Mutating a minibinder against a VRR-NUC domain-containing protein

The target is a VRR-NUC domain-containing protein: MLESEFQNKLIQELKRMFKGCIVTKLDSSHIQGIPDLLILYNDKWATLECKKSVRAKKQPNQEYYVGRMNEMSFSRFICPENKEEVLHDLQQAFCS

The starting binder is: RSESEIESLARSISRFVRELSRLIRKLYSKNGDDGEISDEIEEAVSKAKNIIYELFEALSEER

Nothing here is measured; every structure and outcome is a computed prediction.

Problem: Pick the right word for the predicted binding of the binder's V17A variant: stronger or weaker?

Solution: Stronger, and V17A is carried forward. In the binder's first helix, valine touches target L40, D43, K44 and W45, while alanine keeps only L40 and D43. Binder R18 and S21 gain hydrogen bonds to target N42, and binder A10 gains one to target W45, though binder Y28 leaves target G20. The smaller side chain may let the helix settle closer.

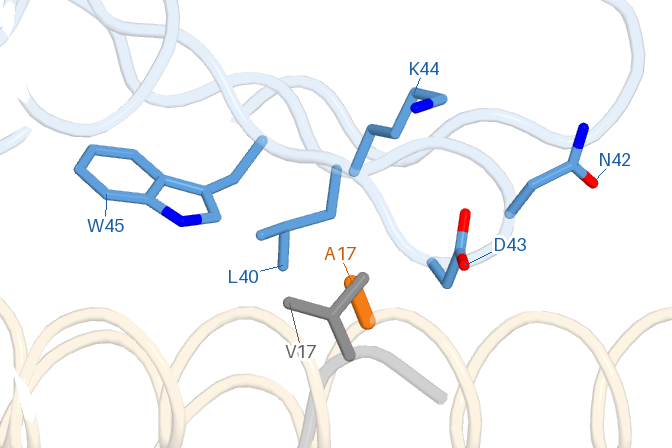
V17A with target L40, N42, D43, K44 and W45, showing the old side chain gray, the new one orange and target residues blue. Here and below, any dashes link polar atoms that lie close in one sampled model; the text goes by what most predictions agree on, which may be fewer bonds.

Problem: What happens to predicted binding if we go with I52K, E62D and R63L?

Solution: It gets far weaker. No reliable pose emerges, so the new contacts are unknown. Beforehand, binder I52 in the second helix rests against target L38, W45 and M69, while binder E62 and R63 make polar contacts around target Y64. Burying lysine in a hydrophobic patch could be costly, but no mutation is isolated.

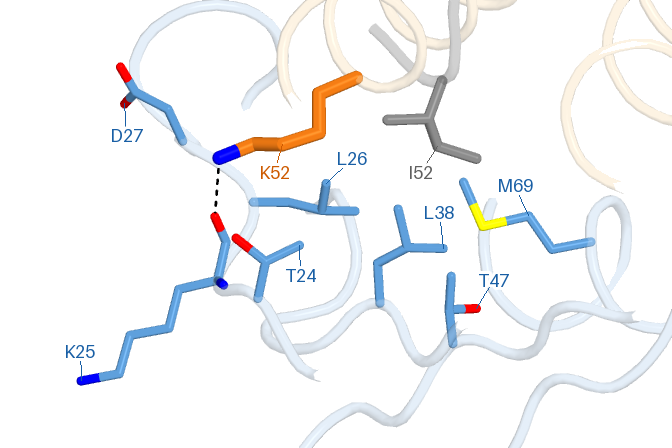
I52K with target T24, K25, L26, D27, L38, T47 and M69.

Problem: How would you characterise the impact of E3P on the modelled bound state?

Solution: It is essentially unaltered, and the mutation is not kept. Binder E3 forms a salt bridge with target R68, whereas proline makes no lasting contact. This bridge from the start of the first helix appears dispensable.

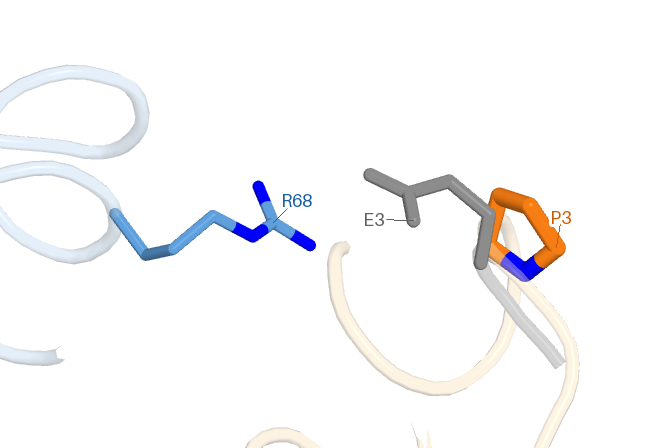
E3P with target R68.

Problem: Give a verdict on A10S with F56A: tighter, looser or the same predicted binding?

Solution: Tighter, and both are kept. Serine retains alanine's backbone hydrogen bond to target W45 and its contact with target M72. In the second helix, binder A56 still meets target I31, I34 and Y65, but gives up the ring's contacts with target P35 and M69. Binder L55 now reaches target W45, while binder S14 loses its hydrogen bond there. Removing bulk may improve the fit, though neither mutation can take the credit alone.

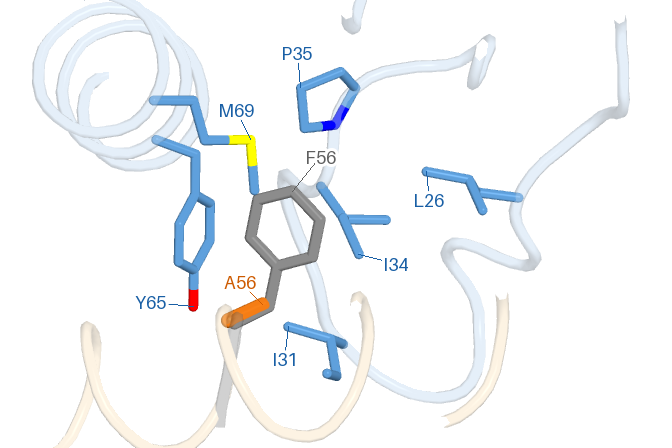
F56A with target L26, I31, I34, P35, Y65 and M69.

Problem: Is the R1G, I13V and S14A variant predicted to bind more strongly or more weakly?

Solution: More strongly, and all three join the best design so far. Binder position 1 stays off the target, V13 touches target W45 as isoleucine does, and position 14 still only grazes the surface around target D43. These similar contacts do not explain the gain.

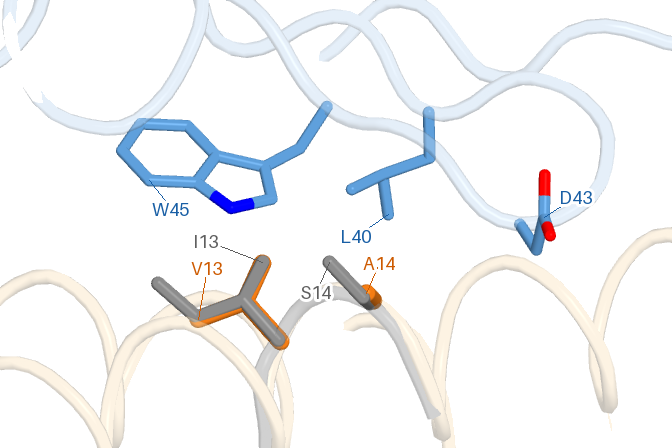
I13V and S14A with target L40, D43 and W45.

Problem: What happens to computed binding with I24V and E54A?

Solution: Nothing really, so neither is kept. Shortening binder I24 preserves its contact with target G20 and drops the one with target I22, which seems expendable. Binder position 54 has no stable contact either way.

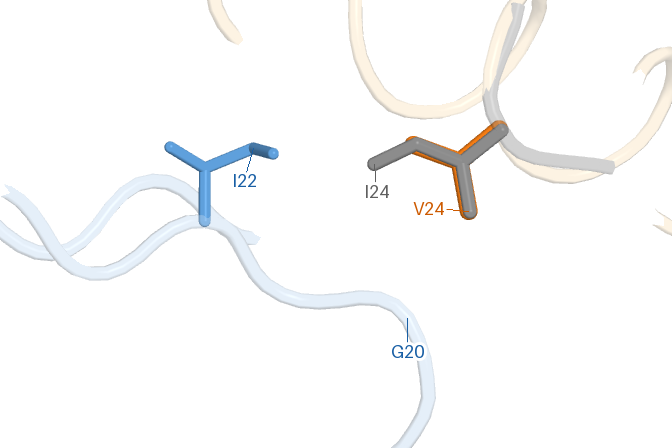
I24V with target G20 and I22.

Problem: How do L55I and E57R affect the modelled bound state?

Solution: It is about as stable as before, and both are set aside. In the second helix, isoleucine keeps leucine's contact with target M72 but loses target W45. Arginine leans on target I31, which glutamate only brushes. The effects may be small or may cancel.

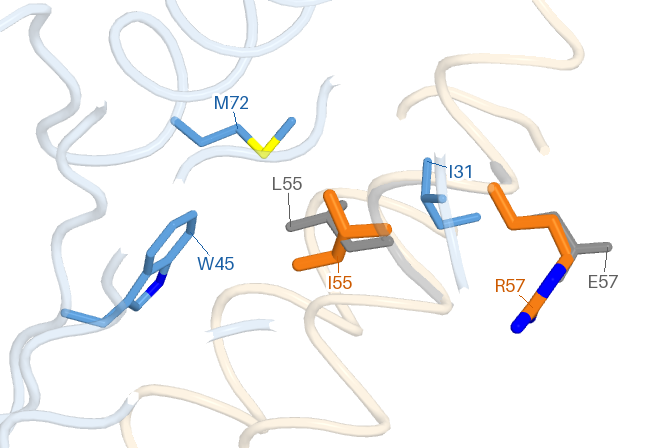
L55I and E57R with target I31, W45 and M72.

Problem: Give a verdict on R63Q: is binding expected to be tighter, looser or the same?

Solution: The same, so arginine stays. At the binder's tip, glutamine still lies against target Y64 but lacks arginine's hydrogen bond to target N61, suggesting that this bond adds little. Elsewhere, binder L20 picks up target L40.

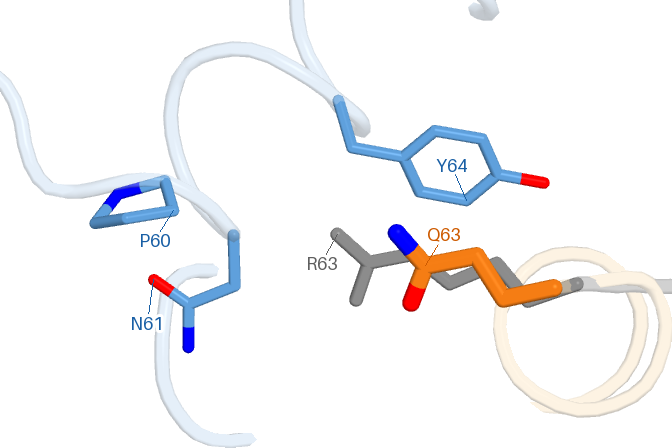
R63Q with target P60, N61 and Y64.

Problem: Pick the word for predicted binding when E19R accompanies R63Q: stronger or weaker?

Solution: Neither; it is about equal, and the pair is dropped. Binder position 19 makes no lasting contact with either charge, and Q63 again keeps target Y64 without target N61. The salt bridge from binder R18 to target D43 also disappears, at no evident cost.

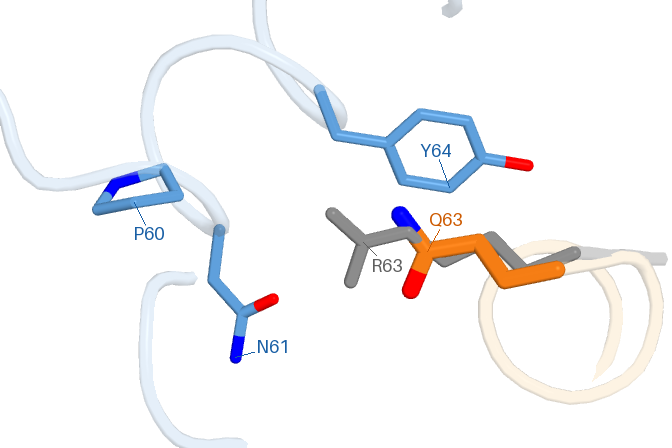
R63Q with target P60, N61 and Y64.

Problem: What happens to predicted binding if we go with E3D, A14V and A17S?

Solution: It is roughly unchanged, and none is kept. Binder S17 adds hydrogen bonds to the backbone of target Y41, N42 and K44, and binder V14 settles against target D43. However, position 3 loses its salt bridge to target R68, and binder S10 loses its bond to target W45. New hydrogen bonds may bring little when they replace bonds to water.

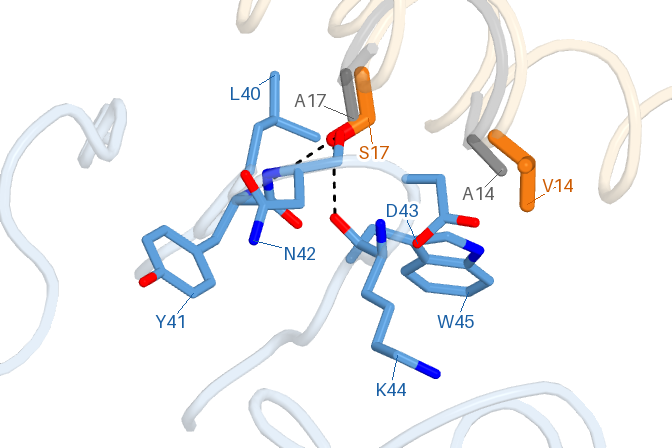
A17S and A14V with target L40, Y41, N42, D43, K44 and W45.

Problem: How would you characterise the impact of A14K, L59Q and E62D on the modelled bound state?

Solution: It is greatly destabilised, with no trustworthy pose to inspect. In the best design so far, binder L59 nestles among target Y64, Y65, R68 and M72, binder E62 pairs with target R68, and binder A14 is peripheral. Polar glutamine may suit leucine's largely hydrophobic site poorly, though the other mutations could contribute.

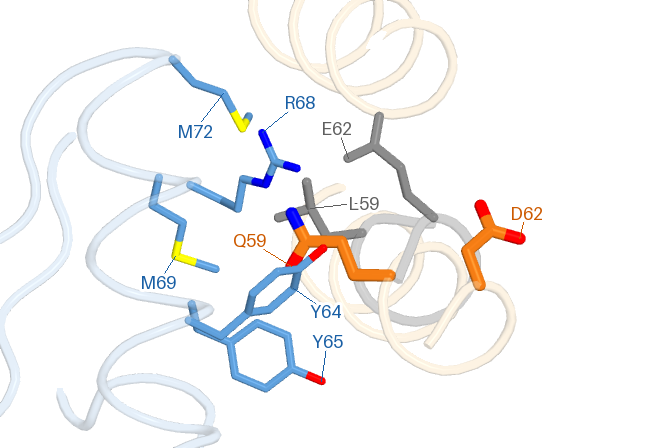
L59Q and E62D with target Y64, Y65, R68, M69 and M72.

Problem: Give a verdict on E3L, A48L and Y53Q: tighter, looser or the same computed binding?

Solution: Far looser. Glutamine keeps binder Y53's hydrogen bond to the backbone of target D27, but loses the ring's contacts with target L26, H30, I31 and I34. Binder L48 presses against target L40, L3 cannot form the salt bridge to target R68, and binder I6, S10 and A17 shed contacts. Both the missing ring and crowding at position 48 are plausible causes.

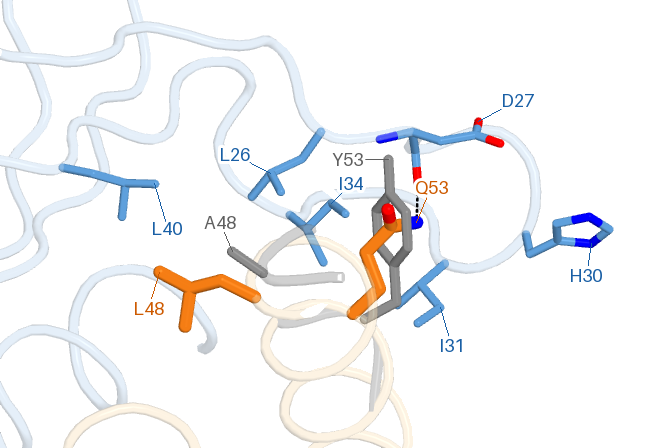
Y53Q and A48L with target L26, D27, H30, I31, I34 and L40.

Problem: Which word fits the E7R variant's predicted binding: stronger or weaker?

Solution: Neither; it is about equal, so glutamate stays. This first-helix position has no persistent target contact before or after. Binder R18 loses its salt bridge to target D43, again without an apparent penalty.

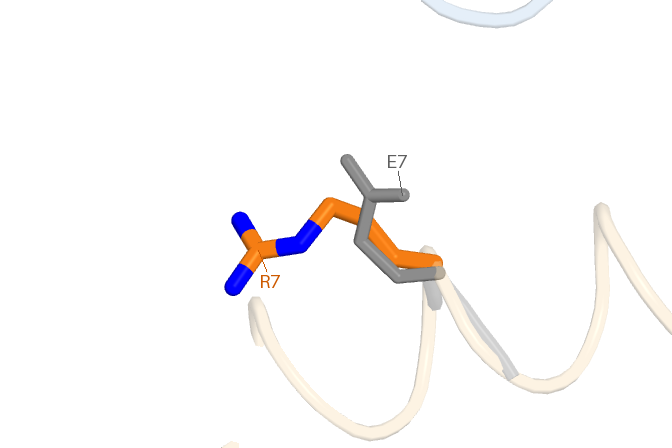
E7R, with no target residue close enough to be drawn.

Problem: What happens to modelled binding with Y53W?

Solution: It gets weaker, so tyrosine stays. Tryptophan touches only target H30, giving up target L26, I31 and I34 and the hydrogen bond to target D27. Binder A56 also loses target I34. This target loop seems to need tyrosine's particular shape, beyond simply an aromatic ring.

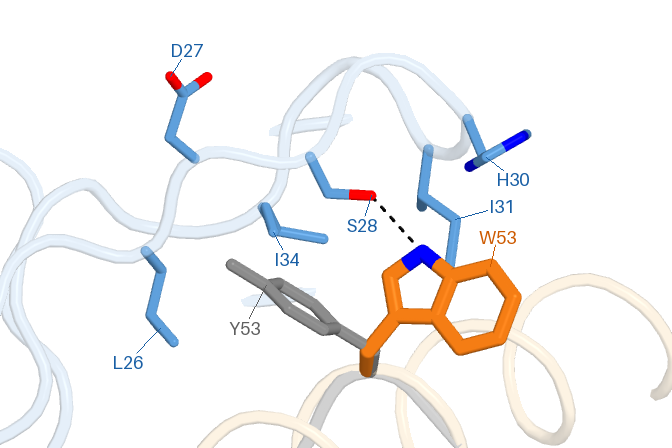
Y53W with target L26, D27, S28, H30, I31 and I34.

Problem: What is the impact of V13T, A56G and L59M on the predicted bound state?

Solution: It is strongly destabilised. Binder T13 still meets target W45, and M59 trades target M72 for M69. Binder G56 makes a backbone hydrogen bond to target Y65 but loses alanine's packing against target I31, I34 and Y65. Glycine may remove too much and loosen the helix, although its share is not isolated.

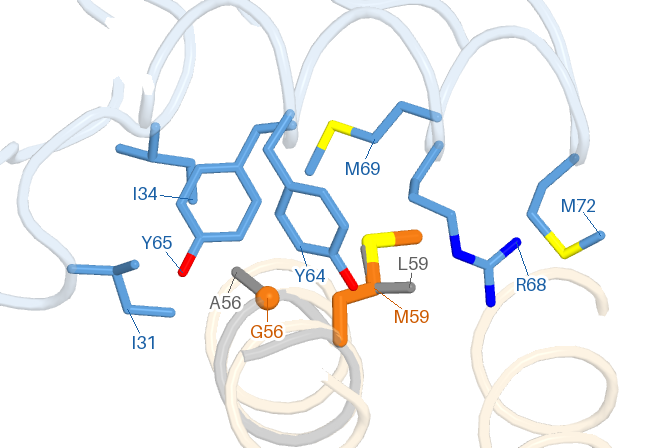
L59M and A56G with target I31, I34, Y64, Y65, R68, M69 and M72.

Problem: Give a verdict on L55I alone: tighter, looser or the same predicted binding?

Solution: The same, and leucine stays. Isoleucine again holds target M72 and lets go of target W45. The earlier neutral result with E57R therefore probably hides no large opposing effects.

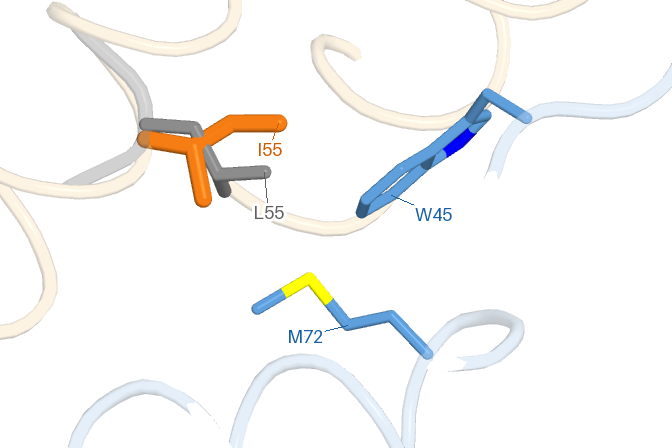
L55I with target W45 and M72.

Problem: Pick the word for expected binding with I41L and E62D: stronger or weaker?

Solution: Weaker, so neither is kept. Binder position 41 only skims target I22 in either form. Binder D62 retains the salt bridge to target R68, but binder L59 loses its packing against target Y64, and binder R18 its bridge to target D43. The shorter acid may shift the helix end. Every variant containing E62D fares worse, though it never appears alone.

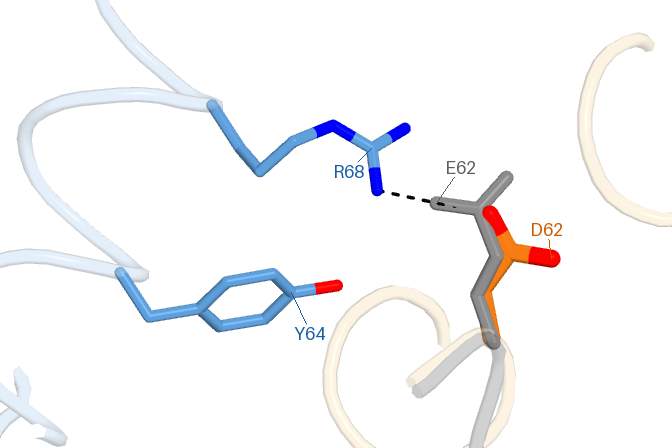
E62D with target Y64 and R68.

Problem: What happens to predicted binding if we go with I6D, L20Y and I52L?

Solution: It gets far weaker, and none is kept. Binder D6 keeps target M72 and adds a salt bridge to target R68, while Y20 keeps target I22 and adds L40. Binder L52 meets target L26, L38 and W45, just as isoleucine does. Only binder R18's seemingly dispensable bridge is lost, so the contacts do not explain the drop.

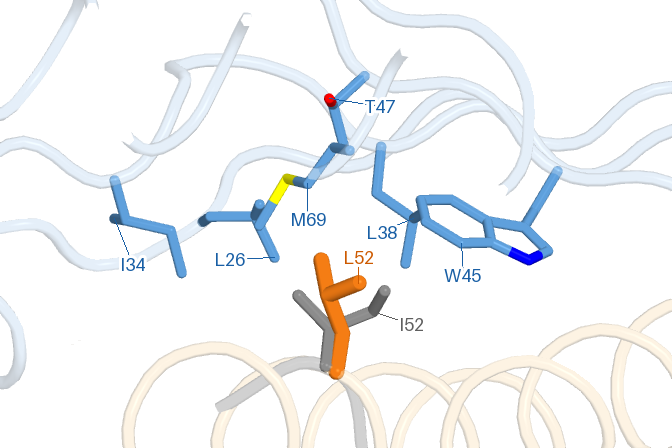
I52L with target L26, I34, L38, W45, T47 and M69.

The best design overall carries R1G, A10S, I13V, S14A, V17A and F56A, and is predicted to bind far better than the start: GSESEIESLSRSVARFARELSRLIRKLYSKNGDDGEISDEIEEAVSKAKNIIYELAEALSEER

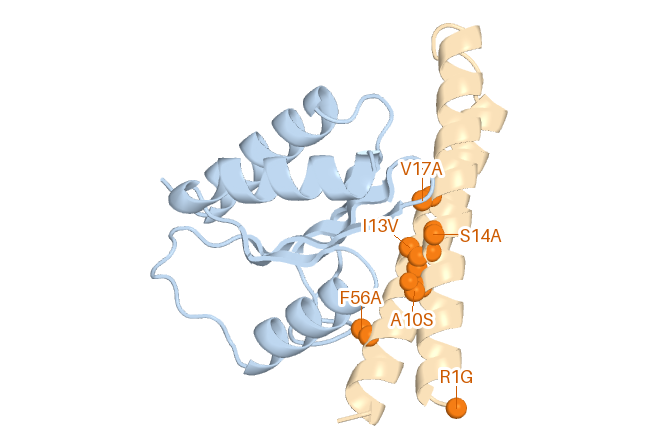
The final complex, with the target pale blue, the binder pale orange and side chains that differ from the start as orange spheres.

The predictions favor a binder whose second helix presents a largely hydrophobic face: I52 against target L26, L38 and W45, Y53 against the target loop from L26 to I34, and L59 among target Y64, Y65, R68 and M72. They also favor small side chains nearby, most clearly alanine at binder position 17, facing target L40 and D43. Binder S10, V13, A14 and A56 are supported only in combination, and glutamate looks the safer partner for target R68 at binder position 62. Binder positions 3, 7, 55 and 63 tolerate the single mutations tried.

The predictions argue against replacing binder Y53 with tryptophan. With less certainty, because the mutations come in groups, they also disfavor glutamine there, charged or polar residues at binder positions 6, 52 and 59, and glycine at 56.